A phenylalanine on one of the target's helices sat among leucines and a valine, in an oily patch with charged residues nearby. That was part of our binding site, on a DUF5069 domain-containing protein from Nitrospira.

The target's sequence: MSRGTVSAGMVLPLRSPREGLGGYVILPRLIDKVRLHALGALPSDYVRNLLKPGLTLDGRFLKFTGLAADALQGAILSSPTDELVLAWVDQHAANHSDAEKQAWSEKAAAFRPDPRVAKFLMASLPALAASLDITAYTLFDLIDMDEGRLPIPPNPAT

The starting minibinder, 68 residues long: MPIFDKLRPYGNFYYLIQFANGAARLKDGEDEDEDDKKAIRAAIAEFLKNDTDDGKALLRAFLEFISQ

Every structure and outcome here was computed: a prediction, not an assay, decided each comparison. That phenylalanine, F120, met the binder's fourth helix. The second helix ran through the site, the first lay against target L128, and the third paired its acidic side chains with target lysines.

We began in the binder's second helix with Y14F, and in this variant the predicted bond with the target was weaker than in the starting design. The tyrosine had hydrogen-bonded to target R29, Y46 and E147. Phenylalanine, lacking the hydroxyl, only rested against L139, L142, I143 and D146, which suggested that this spot favored a polar group.

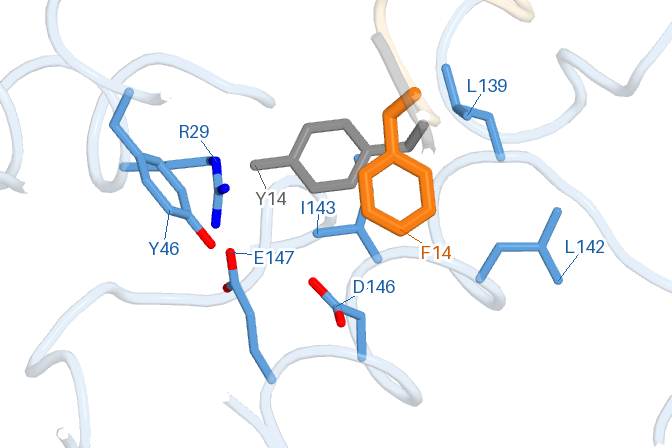
Y14F near target R29, Y46, I143 and E147, with the old side chain gray, the new one orange and the target's residues blue. Throughout, dashed lines are the polar contacts of just the one model drawn; some don't hold up in repeat predictions, and the text doesn't count them.

In terms of predicted binding, Y14H was an improvement over the running best. Histidine gave up the hydrogen bond to target R29, kept those to Y46 and E147, and added contact with D146. A smaller ring that was still polar may have fitted better beside these acidic residues. The swap was carried forward.

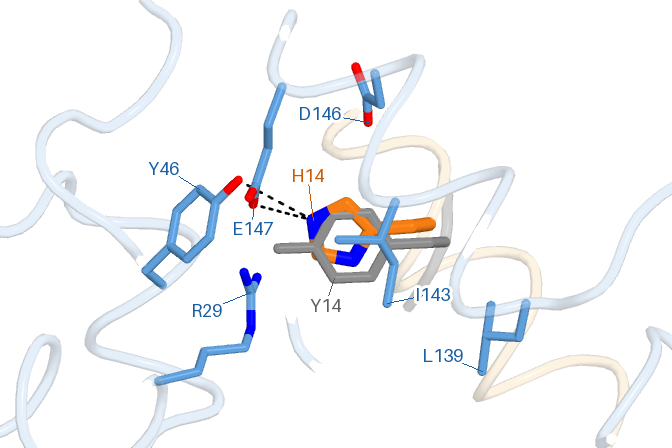
Y14H among target R29, Y46, D146 and E147.

F13D, one position earlier, was predicted to make a far looser binder. The phenylalanine had nestled against target L121, L128 and I134. With aspartate the binder shifted, and the new side chain formed salt bridges with target R29 and K33 while sitting near the like charges of D58 and E147. Charge apparently could not replace the hydrophobic anchor.

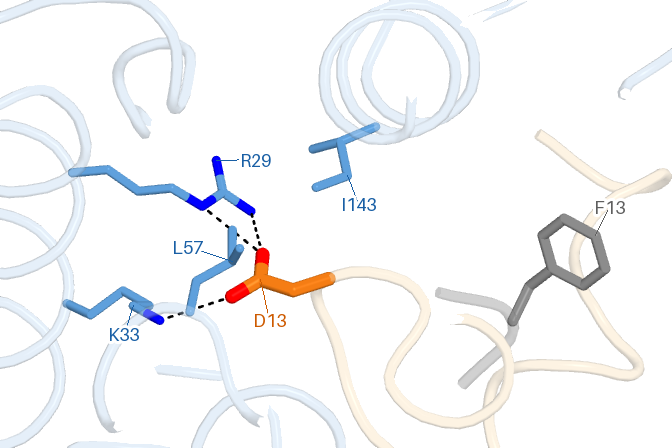
F13D, with the old binder laid onto the new pose, near target R29, K33, L57 and I143.

In the F62I variant, the modelled bond was about as strong as in the running best. This fourth-helix position stayed on target F120 and traded V117 for L121, so a branched hydrophobic side chain seemed an adequate substitute. Phenylalanine stayed.

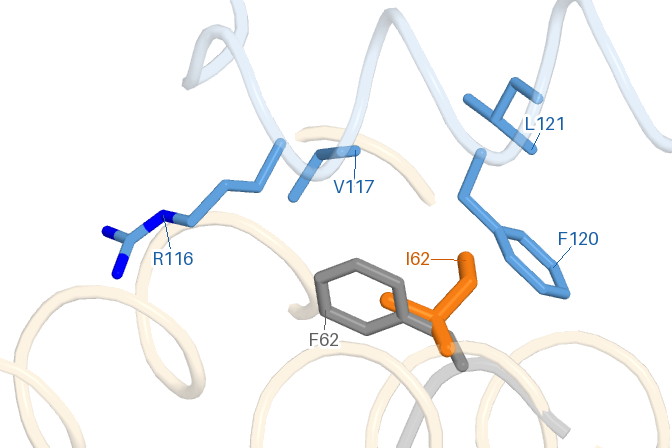
F62I beside target V117, F120 and L121.

The next round, D51N, was neither a gain nor a loss in computed binding. The aspartate, in a binder loop, had formed a salt bridge with target R48, whereas asparagine found no lasting partner. That bridge seemed to contribute little.

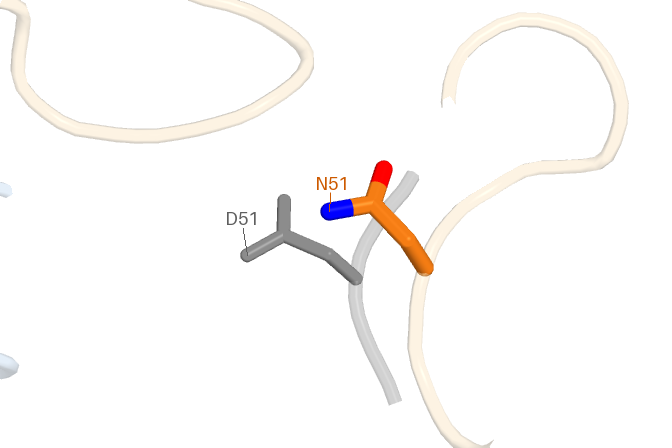
D51N, with the old binder laid onto the new pose.

G22I, in the second helix, gave what was expected to be a much looser binder. Glycine had made no regular contact. Isoleucine reached target L55, but binder H14 lost its packing against target Y46 and its hydrogen bond to E147. The added bulk may have disturbed how the helix sat.

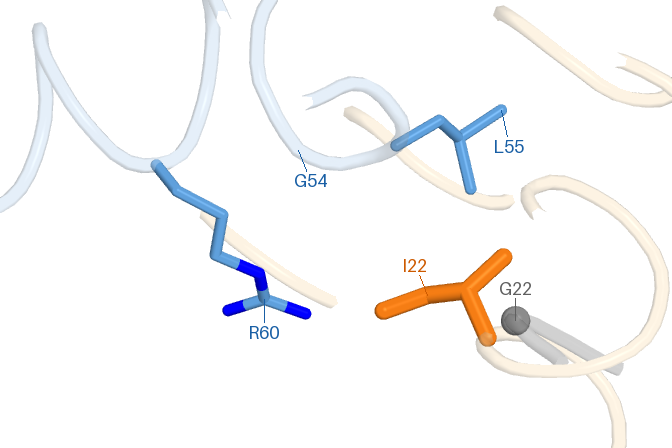
G22I near target G54, L55 and R60.

With I17V, on the same helix, the predicted bond was about as strong as before. Both side chains touched target P113, although binder N21 lost its own contact with that proline. Removing one carbon appeared tolerable, and the running best stood.

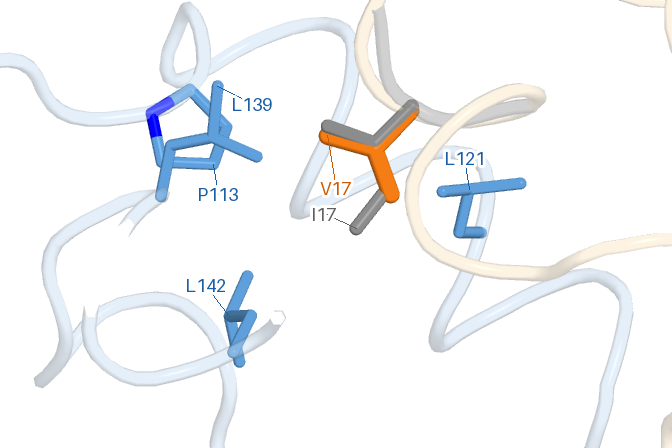
I17V with target P113, L121, L139 and L142.

For modelled binding, Q18N was a large step backward. The binder's glutamine had reached from the second helix to hydrogen-bond with the backbone of target L57 and lie against L139. Asparagine met only L55, and binder H14 lost its hydrogen bond to target Y46. The same amide on a shorter arm probably fell short.

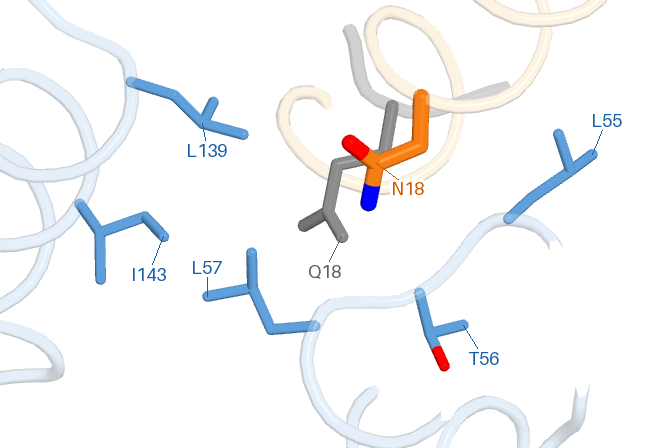
Q18N near target L55, L57 and L139.

L58Y, in the fourth helix, made the binder far looser in the prediction. Leucine had fitted against target F120, L121 and L125. Tyrosine kept F120 and L121 and hydrogen-bonded to S124, but both it and binder Y10 lost touch with target L125. The large, polar-tipped ring seemed a poor match for this oily surface.

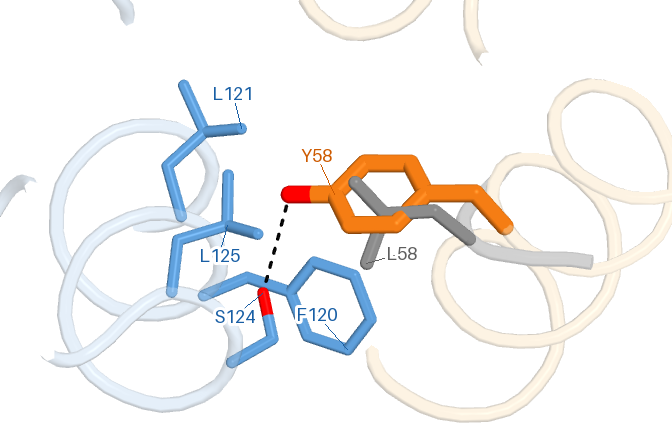
L58Y against target F120, L121, S124 and L125.

In the D51G variant, the computed bond was stronger than in the running best. The loop lost its salt bridge to target R48, while binder M1 gained contact with target I152. Asparagine had done both without benefit, so these contacts did not explain the gain. Perhaps glycine's flexible backbone eased the loop. D51G joined Y14H in the running best.

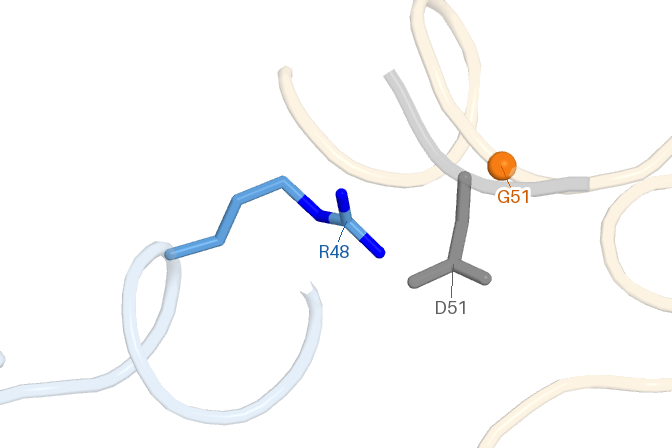
D51G near target R48.

A24L brought neither gain nor loss in predicted binding. From the second helix, alanine had touched target D114, and leucine extended to R116 and V117 as well. Binder H14 meanwhile lost its hydrogen bond to target E147, which may have offset the extra packing.

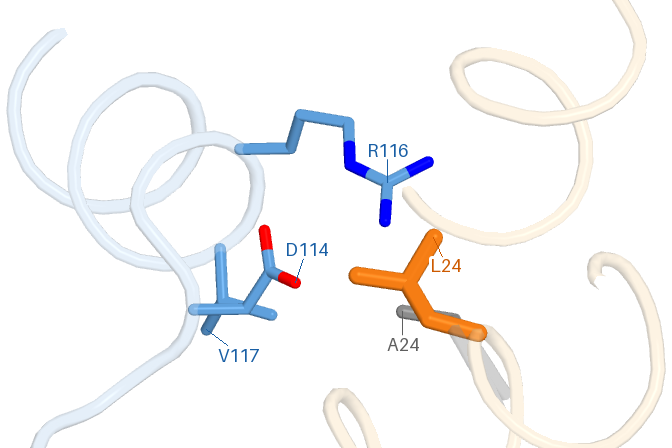
A24L beside target D114, R116 and V117.

R25K, next door, was expected to leave the binder neither tighter nor looser. In the running best, the arginine hydrogen-bonded to the backbone of target G54. Lysine kept the charge but settled on no partner, suggesting that this bond was dispensable.

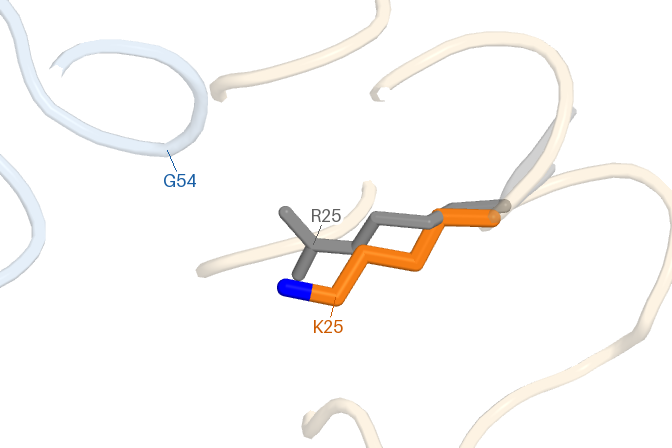
R25K near target G54.

In the Q18Y variant, the modelled bond was weaker than in the running best. Tyrosine lay against target T56, L57 and L139 but lacked glutamine's hydrogen bond to the L57 backbone, and binder H14 lost its bonds to target Y46 and E147. Taken with Q18N, this suggested that both glutamine's reach and its amide mattered.

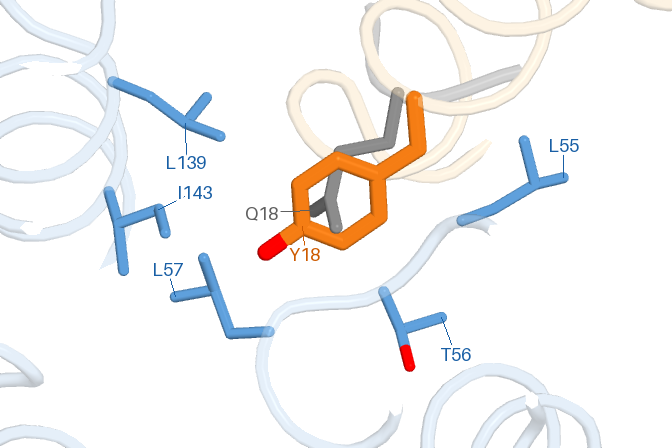
Q18Y among target T56, L57 and L139.

In terms of computed binding, F19V was an improvement over the running best. This second-helix phenylalanine had leaned on target L55, which valine only grazed. Elsewhere, binder F4, F13 and H14 gained contact with target L132, L125 and L139 respectively, while binder L7 and N12 let go of target L128 and D45. Less bulk may have let the binder settle differently, and the swap was kept.

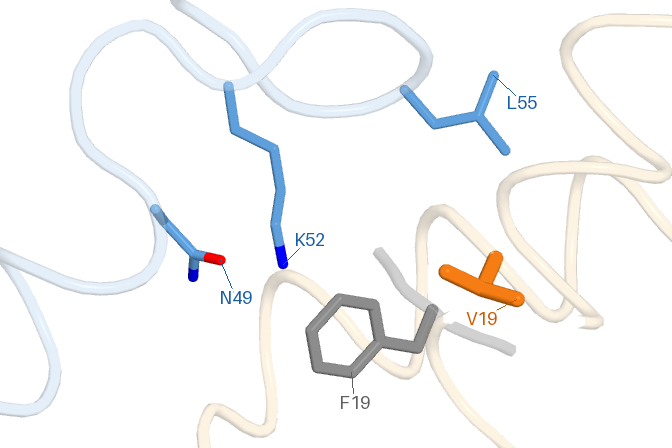
F19V near target N49, K52 and L55.

A20M, one residue along, made the binder neither tighter nor looser in the prediction. Alanine had touched target V117, and methionine also reached F120 and L121. Covering more of the oily patch brought no evident advantage.

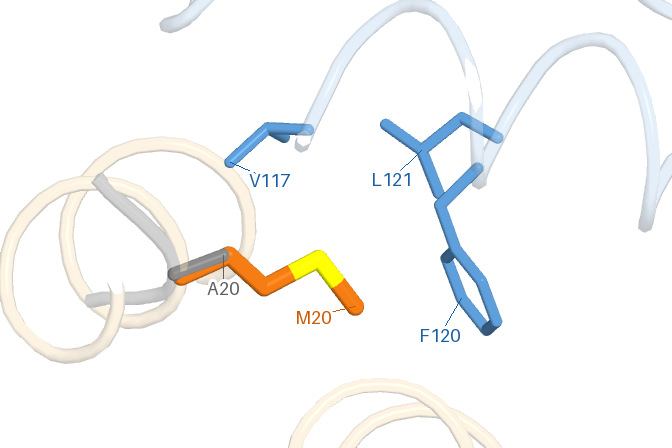
A20M against target V117, F120 and L121.

With I3V, in the first helix, the predicted bond roughly matched that of the running best. Valine held on to target L128 and S131 but lost A127, while binder Y15 and E46 gained packing against target K52. The shorter branched side chain appeared sufficient, though isoleucine stayed.

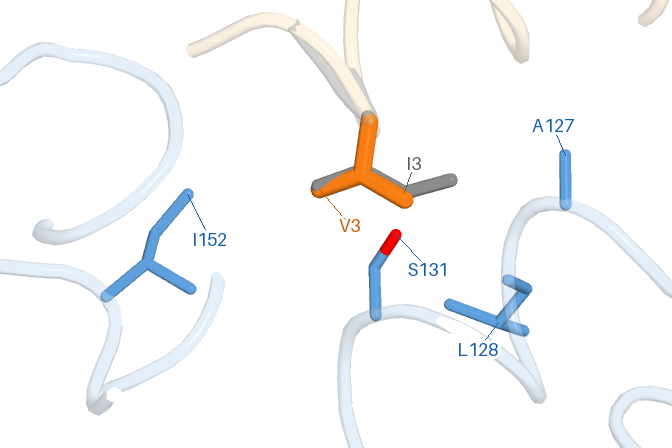
I3V beside target A127, L128 and S131.

L58E was a step backward in modelled binding. Glutamate kept target L121 and hydrogen-bonded to S124, but gave up leucine's contacts with F120 and L125. As with tyrosine, a bond to that serine apparently did not repay the lost hydrophobic fit.

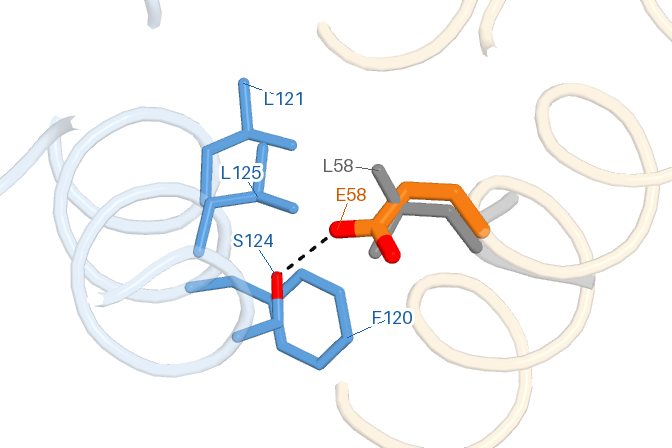
L58E near target F120, L121, S124 and L125.

A20G was predicted to leave the binder about as tight as the running best. Without alanine's methyl group, the position scarcely brushed target V117, while binder F62 picked up target R116. Since methionine had also made little difference, size seemed unimportant here, and alanine remained.

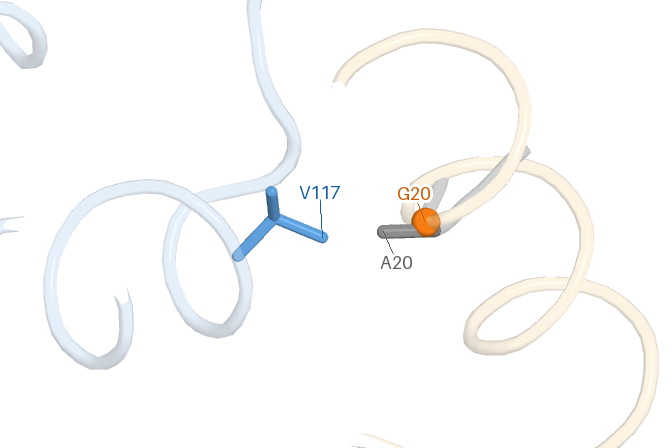
A20G beside target V117.

The best design overall was Y14H+F19V+D51G. Its predicted binding ranked far above that of the start, and its interface was modelled with confidence.

Its sequence: MPIFDKLRPYGNFHYLIQVANGAARLKDGEDEDEDDKKAIRAAIAEFLKNGTDDGKALLRAFLEFISQ

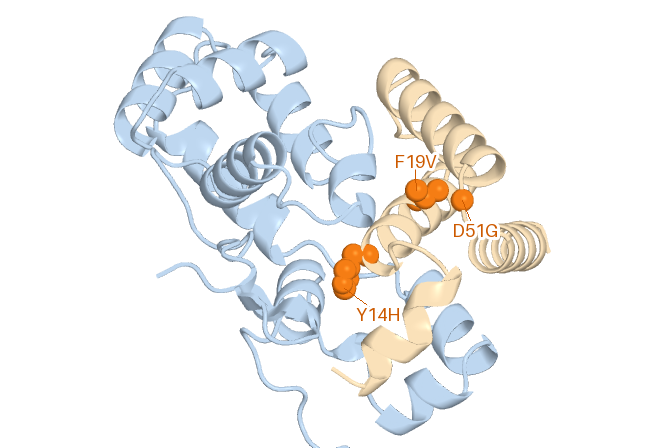
The whole final complex, with the target pale blue, the binder pale orange and the side chains of Y14H+F19V+D51G as orange spheres.

So what did this target want from a binder? The predictions favored hydrophobic side chains along its oily stretch from V117 to L128, above all the binder's F13 and L58, with some latitude at positions 3 and 62. On the second helix they favored a compact polar ring at 14 and glutamine at 18, which in the best design hydrogen-bonded to target D146 and R60 respectively. They also preferred little bulk facing target L55, with valine at binder position 19 and glycine at 22, as well as glycine in the loop at 51.

Larger side chains at binder positions 20 and 24 bought no predicted gain. What the predictions counselled against was a negative charge at 13 or 58, a bulky residue at 22, tyrosine at 58, a nonpolar ring at 14, and a shortened or aromatic side chain at 18.